# Editing a minibinder against a recombinase-family protein

The target is a resolvase/invertase-type recombinase catalytic domain-containing protein from Kitasatospora indigofera, possibly just one domain of it.

Target sequence: MLQEPPHLPVGRVSVALYVVTNDPTLAEALAEHCRRYAEAREWDVAVCAEDQLPEQPLDQRTGWNSVTAALSGGSASGIVTWTRSMVAATGDSWDQLAALVADRGAFLAAAALDTPDGRTHLAQ

Starting minibinder, 67 residues: NSSAEERELRELIEFLILLIAYFRSVIERVGRNPKMPEEVKRAWIRELEEDIRETEEEIEELRRELR

In silico complex, binder last:
Amino acid sequence: MLQEPPHLPVGRVSVALYVVTNDPTLAEALAEHCRRYAEAREWDVAVCAEDQLPEQPLDQRTGWNSVTAALSGGSASGIVTWTRSMVAATGDSWDQLAALVADRGAFLAAAALDTPDGRTHLAQ
Amino acid sequence: NSSAEERELRELIEFLILLIAYFRSVIERVGRNPKMPEEVKRAWIRELEEDIRETEEEIEELRRELR
């Protein structure tokens, strides 16, 4: 008889951070700001991946493939990037991607849309 | 302490300045791509220019907070 232990305390949301730039200094800063965005929401960070060229199709991006593997493997239930333009060329493309991610039971967030400094409280 | 707050604001401004430079570099690459249809180029460049404008507004707000 298999018995799953109770998950106590209830697990926090876990996310994958995803950033895109060809500048390593900016990549580090983007990852740090995405991390602060997640921490302000009490989300854990399961993986942080990056790619260099936003014009490269998503299915060809090594970093993006790591993020989707984390979703498939269950280590993350959300993706945090900084701007929509890092994963989608237009708002319509963003909406389509967000819907595909939602179909997998996860979410897609662009941290810049909420606040650039991470000082905003979630309950406000 | 206000020194820590000022440092955080300056670091955030530096990050946003780097981000604008990144957006401009993508605009240049998109604009130079001869294989991309002109309508697609214009749509993408418009989105990136909006990102720049919003980021510039954030920088100005943060600079006002430093005063």

The target's site includes a largely nonpolar patch (L26, A29, L30, H33, W82), strand residues V20 and T21, a loop carrying P54 and E55, and the stretch from T83 to T90. The binder meets it with two helices, and the starting design is the first running best. All structures and outcomes here are computed, and none is measured.

## 1. F15N/E58I

What happens with F15N in helix 1 and E58I in helix 2?

Result: Predicted affinity falls sharply. Binder F15 lies against target L26, A29, L30, H33 and W82, while asparagine keeps only A29, and the binder shifts. Position 58 gives up just a marginal contact with target P116, so the missing ring is the likelier cause.

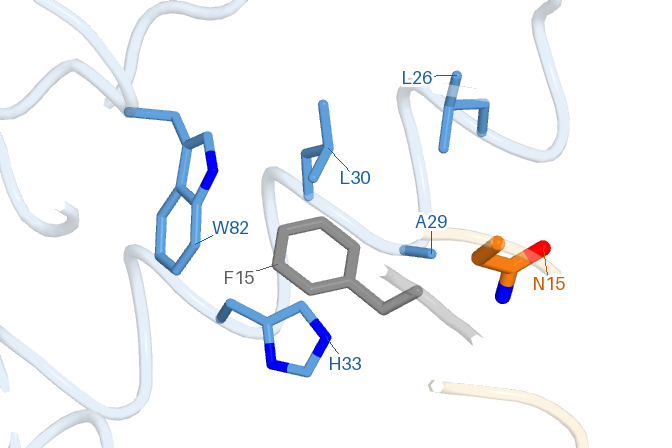
F15N beside target L26, A29, L30, H33 and W82, with the old side chain gray, the new one orange and the target's residues blue. Each close-up shows one of several predicted models, with close polar atoms joined by dashes; the text follows the consensus of the predictions, so the two can differ.

## 2. Y22L/R29Y

How does the binder fare with Y22L/R29Y in helix 1?

Result: Predicted affinity is much lower, and the binder cannot be placed reliably. The original Y22 hydrogen-bonds to the target's V20 backbone and touches V20, T21, L26 and P54, while R29 forms a salt bridge with target E55. Either edit could be responsible.

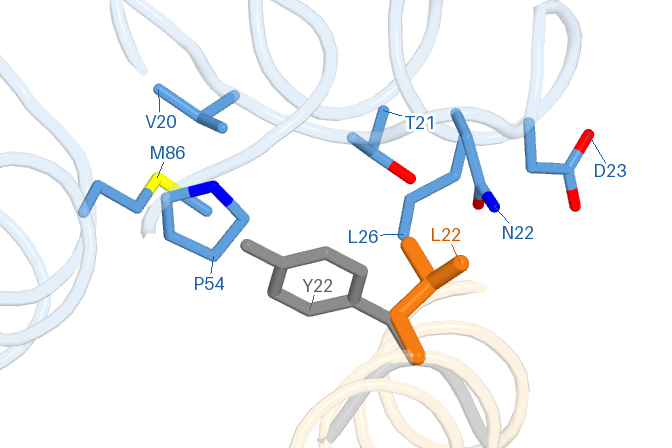
Y22L, laid onto the earlier design's pose, near target V20, T21, L26 and P54.

## 3. R29D

What does reversing a charge with R29D do?

Result: Predicted affinity falls steeply, with no dependable bound arrangement. Aspartate cannot replace arginine's salt bridge to target E55, and its negative charge may repel that loop.

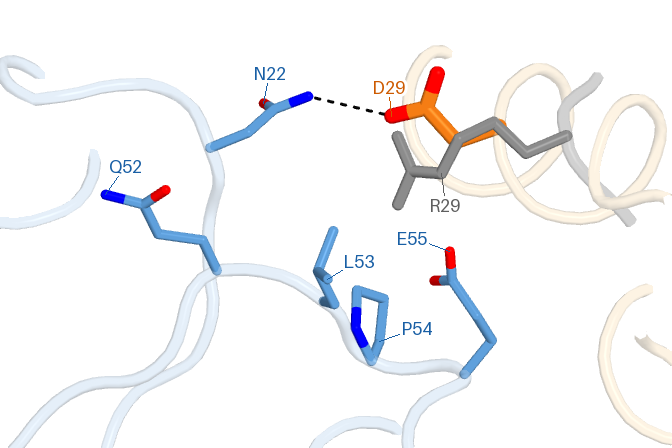
R29D near target N22, P54 and E55.

## 4. L12F/Y22P

What follows from L12F/Y22P in helix 1?

Result: Predicted affinity is lower. The binder shifts, and position 12 trades target P116 for H33, W82 and T115. Proline at 22 keeps only target L26 and loses the hydrogen bond to V20. Proline also tends to disrupt helices, which could mask any benefit from F12.

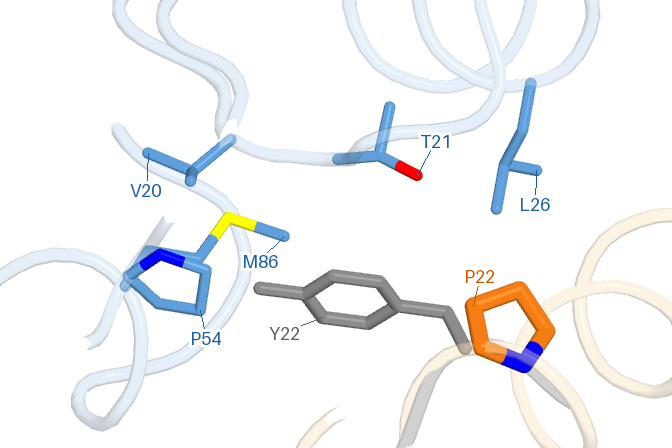
Y22P near target V20, T21, L26 and P54.

## 5. L19M/R29K

How do the helix 1 edits L19M/R29K compare?

Result: This variant has far lower predicted affinity. Methionine adds target L26 and L30 to leucine's contact with W82, but lysine only grazes target N22 and E55, and binder Y22 stops packing against V20. Lysine's failure to keep the salt bridge suggests that positive charge alone is not enough.

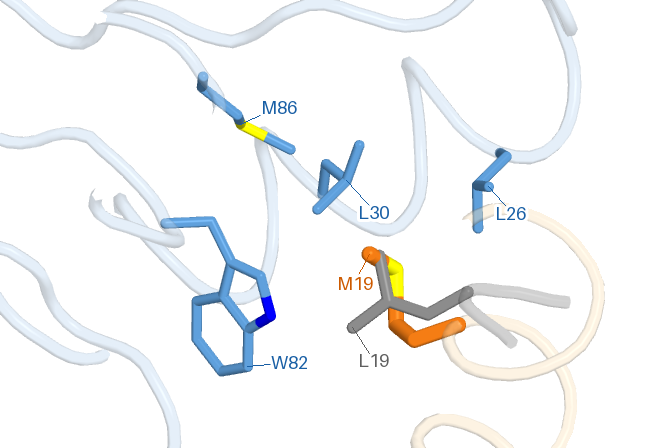
L19M near target L26, L30, W82 and M86.

## 6. R29E/L48N

What if R29E is paired with L48N in helix 2?

Result: Predicted affinity falls a long way. Glutamate puts a negative charge beside target E55, probably turning attraction into repulsion. Position 48 only brushes target S85 before and after, and new contacts from binder M36 and W44 do not compensate.

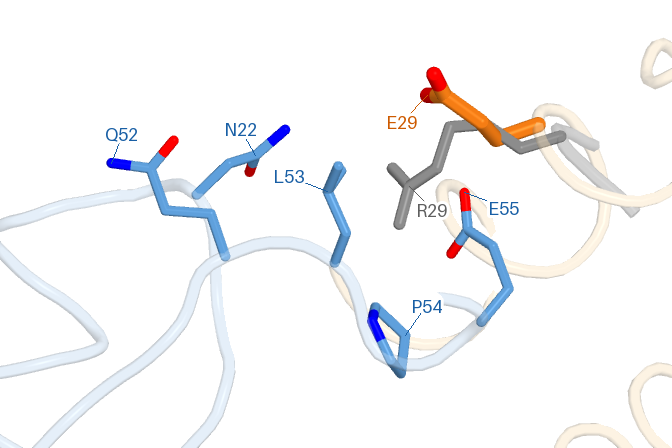
R29E near target N22, P54 and E55.

## 7. D51E

What comes of lengthening a helix 2 side chain with D51E?

Result: Predicted affinity is about unchanged. Glutamate keeps the hydrogen bond to target S85 and reaches T83, while binder L9 and L62 meet target R119. The added contacts bring no clear gain, and the running best stays as it is.

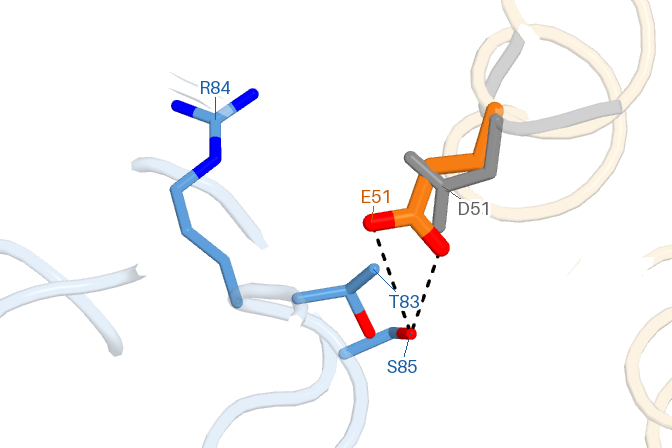
D51E near target T83, R84 and S85.

## 8. E58K

How does the binder respond to E58K in helix 2?

Result: Predicted affinity falls. Glutamate only skims target P116, and lysine finds no steady partner. Binder L19 also loses target W82, but these small changes do not clearly explain the outcome.

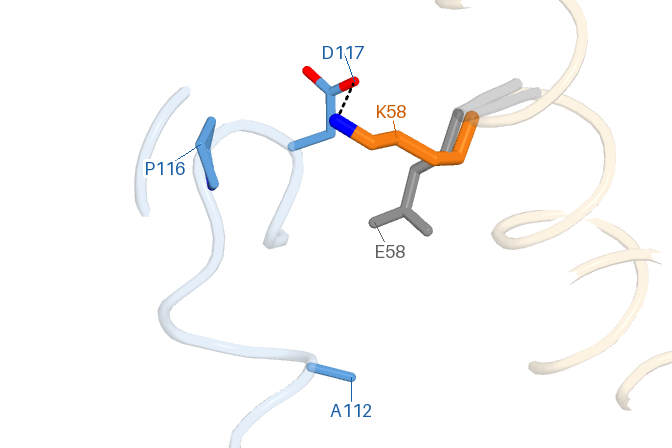
E58K near target A112, P116 and D117.

## 9. F15I/A43I

What happens when F15I/A43I puts an isoleucine in each helix?

Result: Predicted affinity is far lower. Binder I15 retains target A29 and H33 but loses L26, L30 and W82, while I43 makes fuller contact with target T90. The smaller, branched side chain at 15 seems unable to cover the nonpolar patch.

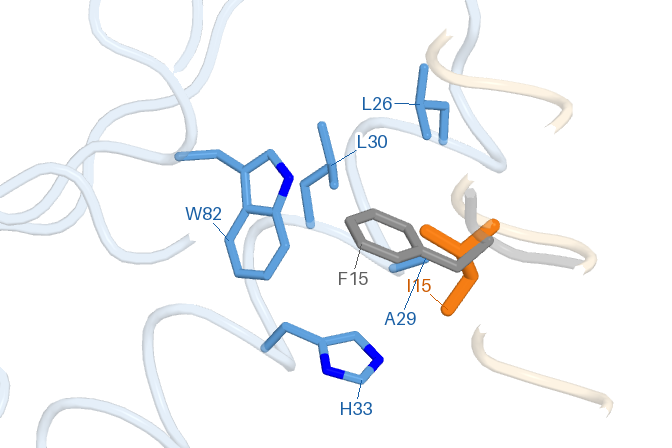
F15I near target L26, A29, L30, H33 and W82.

## 10. L12E/F15N

What is the effect of the polar pair L12E/F15N?

Result: Predicted affinity falls heavily, and the binder's placement becomes uncertain. The edits remove the leucine against target P116 and the ring spanning the nonpolar patch. Polar replacements are probably costly to bury there.

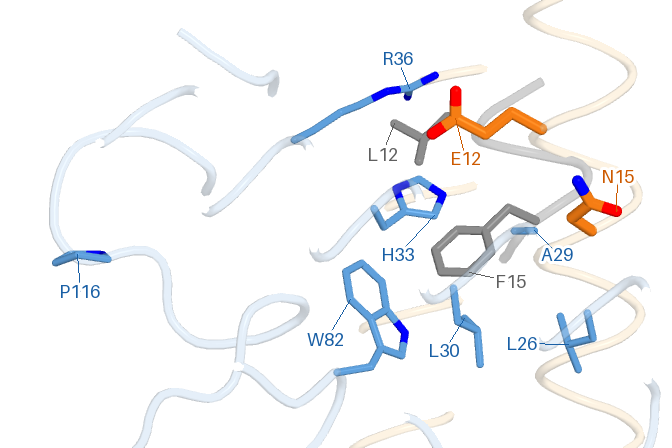
L12E/F15N near target L26, L30, H33, W82 and P116.

## 11. L19F

What does a ring at position 19, through L19F, do?

Result: Predicted affinity is much lower, and no trustworthy complex emerges. The original leucine rests against target W82. Phenylalanine is also nonpolar, but may be too bulky or rigid for that space.

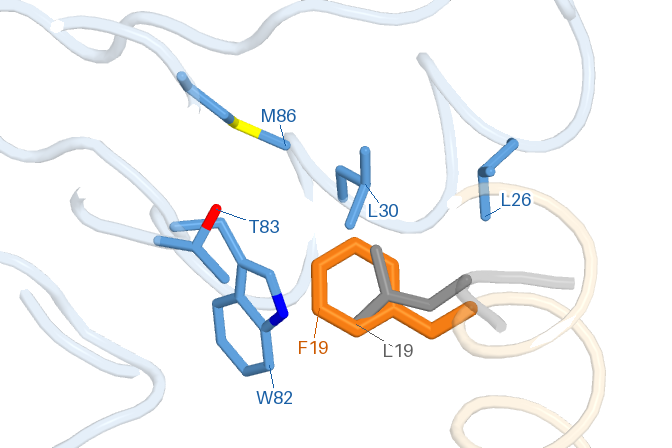
L19F near target L26, L30, W82 and M86.

## 12. R29S/E65D

How does shortening two side chains with R29S/E65D turn out?

Result: There is a large fall in predicted affinity, with no reliable pose. Both original residues form salt bridges, R29 with target E55 and E65, in helix 2, with target R119. Serine loses the charge whereas aspartate keeps it, making R29S the likelier cause.

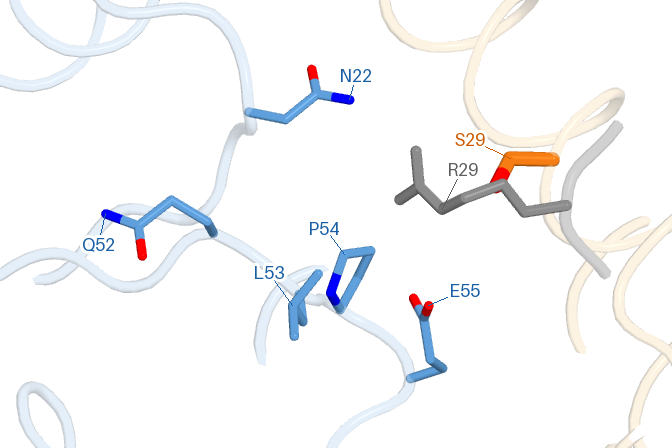
R29S near target N22, P54 and E55.

## 13. L19I

What if L19I changes shape while keeping size?

Result: Predicted affinity falls sharply, leaving the binding mode unresolved. Isoleucine branches closer to the backbone than leucine does. Together with the methionine and phenylalanine variants, this suggests that the space beside target W82 suits leucine's particular shape.

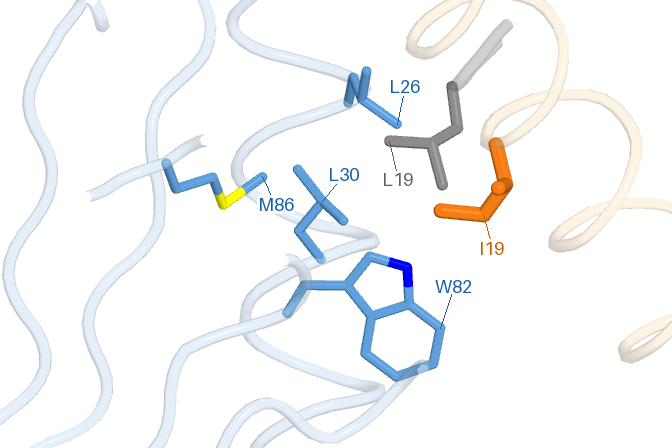
L19I near target L26, L30, W82 and M86.

## 14. F15L/L48T

Where does F15L/L48T leave the design?

Result: Its predicted affinity is far lower. Leucine at 15 keeps target L26, A29, L30 and H33 but misses W82, and position 48 loses its faint contact with target S85. Reaching W82 may matter, though threonine could also weaken helix 2.

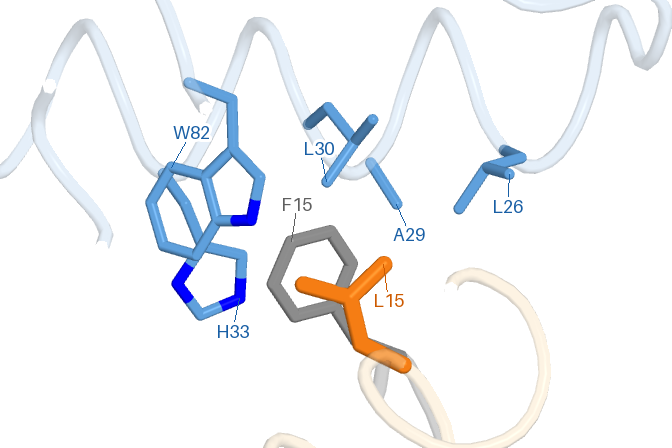
F15L near target L26, A29, L30, H33 and W82.

## 15. W44F/D51E

What do the helix 2 edits W44F/D51E do together?

Result: Predicted affinity rises, and this variant becomes the running best. Binder F44 keeps target P54, E55 and A89 and adds S85. Binder E51 retains the hydrogen bond to S85, adds one to its backbone, and lies against T83 and S85. Elsewhere, binder L19 and Y22 lose their packing with target W82 and V20, respectively. Since D51E alone is neutral, the gain appears to need the smaller ring, by itself or in concert with glutamate.

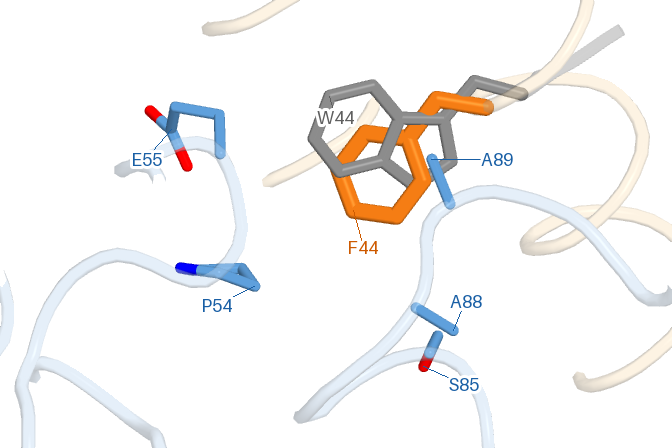
W44F near target P54, E55, S85 and A89.

## 16. R29Y

With W44F/D51E carried forward, what does R29Y do?

Result: Predicted affinity is much lower, and the binder has no convincing placement. Uncharged tyrosine cannot form the salt bridge with target E55, which again points to arginine as an anchor.

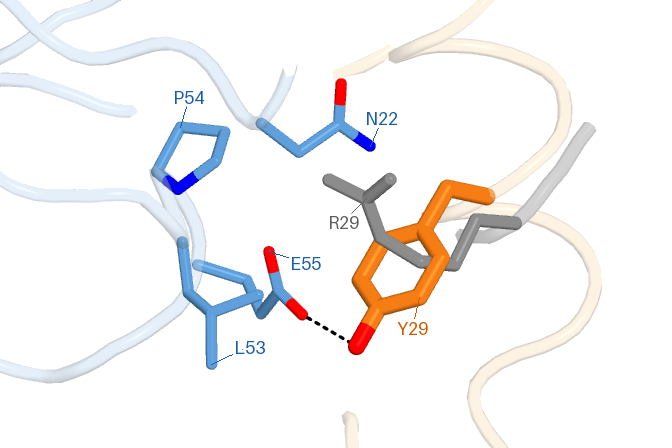
R29Y near target N22, P54 and E55.

## 17. E51L

What happens when E51L makes position 51 nonpolar?

Result: Predicted affinity falls steeply, and the bound arrangement is uncertain. Leucine's side chain cannot reproduce glutamate's hydrogen bonds to target S85, so this spot probably needs an acceptor.

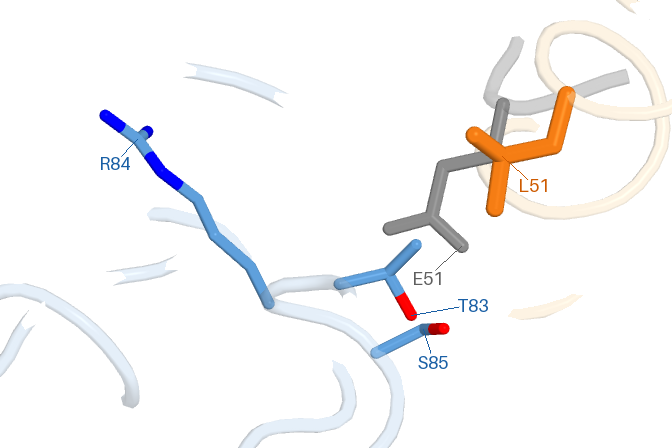
E51L near target T83, R84 and S85.

## 18. Y22F

What comes of removing a hydroxyl with Y22F?

Result: Predicted affinity is higher, and Y22F joins the running best. In the W44F/D51E design, tyrosine touches only target T21 and L26 and already lacks its original hydrogen bond. Phenylalanine keeps both contacts and adds V20 and P54, while binder R29 and M36 settle against target E55. Without the hydroxyl, the ring may seat more closely.

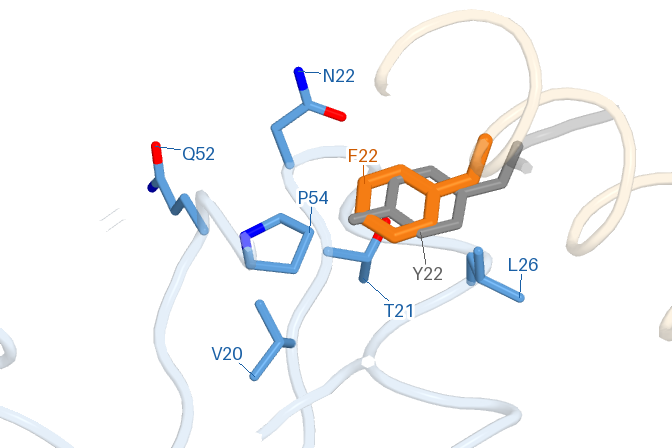
Y22F near target V20, T21, L26 and P54.

## 19. L12F/E47Q

How does the design fare with L12F in helix 1 and E47Q in helix 2?

Result: Predicted affinity rises, and both edits are kept. Position 12 moves from target G118 to H33 and W82. Whereas binder E47 scarcely reaches target A89, glutamine meets S85 and T90 and hydrogen-bonds to the backbones of A88 and T90, plausibly because its amide can donate as well as accept. Binder E51 regains its bond to the S85 backbone, while R29 and M36 lose their packing against target E55. Neither edit is tested alone, so the credit cannot be divided.

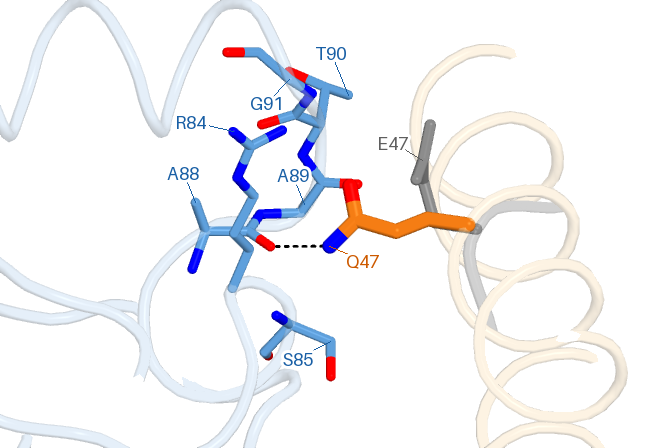
E47Q near target S85, A88, A89 and T90.

## The overall best design

The best design carries L12F/Y22F/W44F/E47Q/D51E. Its predicted affinity is far higher than the starting design's, and its interface is modelled with confidence.

Final sequence: NSSAEERELREFIEFLILLIAFFRSVIERVGRNPKMPEEVKRAFIRQLEEEIRETEEEIEELRRELR

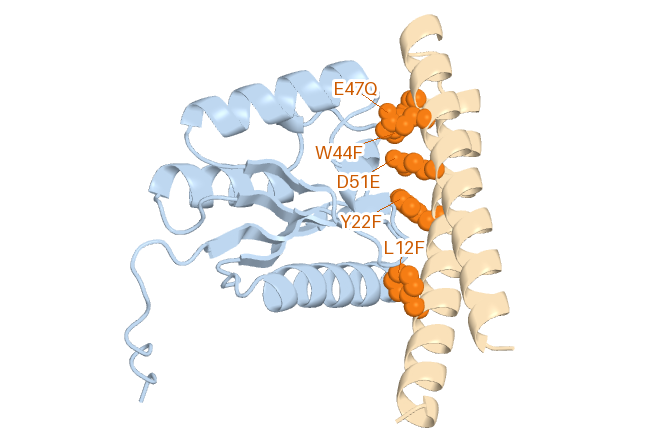
The whole final complex, with the target pale blue, the binder pale orange and the side chains that differ from the start as orange spheres.

## What does this target want from a binder?

On helix 1, the predictions favor phenylalanine at 15 across the target's nonpolar patch, leucine at 19 beside it, and phenylalanine at 22 against target V20, T21, L26 and P54. Arginine at 29 supplies the salt bridge to target E55, and every variant replacing it has much lower predicted affinity.

On helix 2, they favor a hydrogen-bond acceptor at 51 facing target S85, with glutamate there paired with phenylalanine at 44. Glutamine at 47, bonding to the target's backbone, is favored together with phenylalanine at 12 in helix 1, against target H33 and W82.

The predictions argue against reshaping binder L19, replacing R29, or placing leucine at 51 or lysine at 58. They also disfavor losing the rings at 15 and 22, although that evidence comes only from paired edits.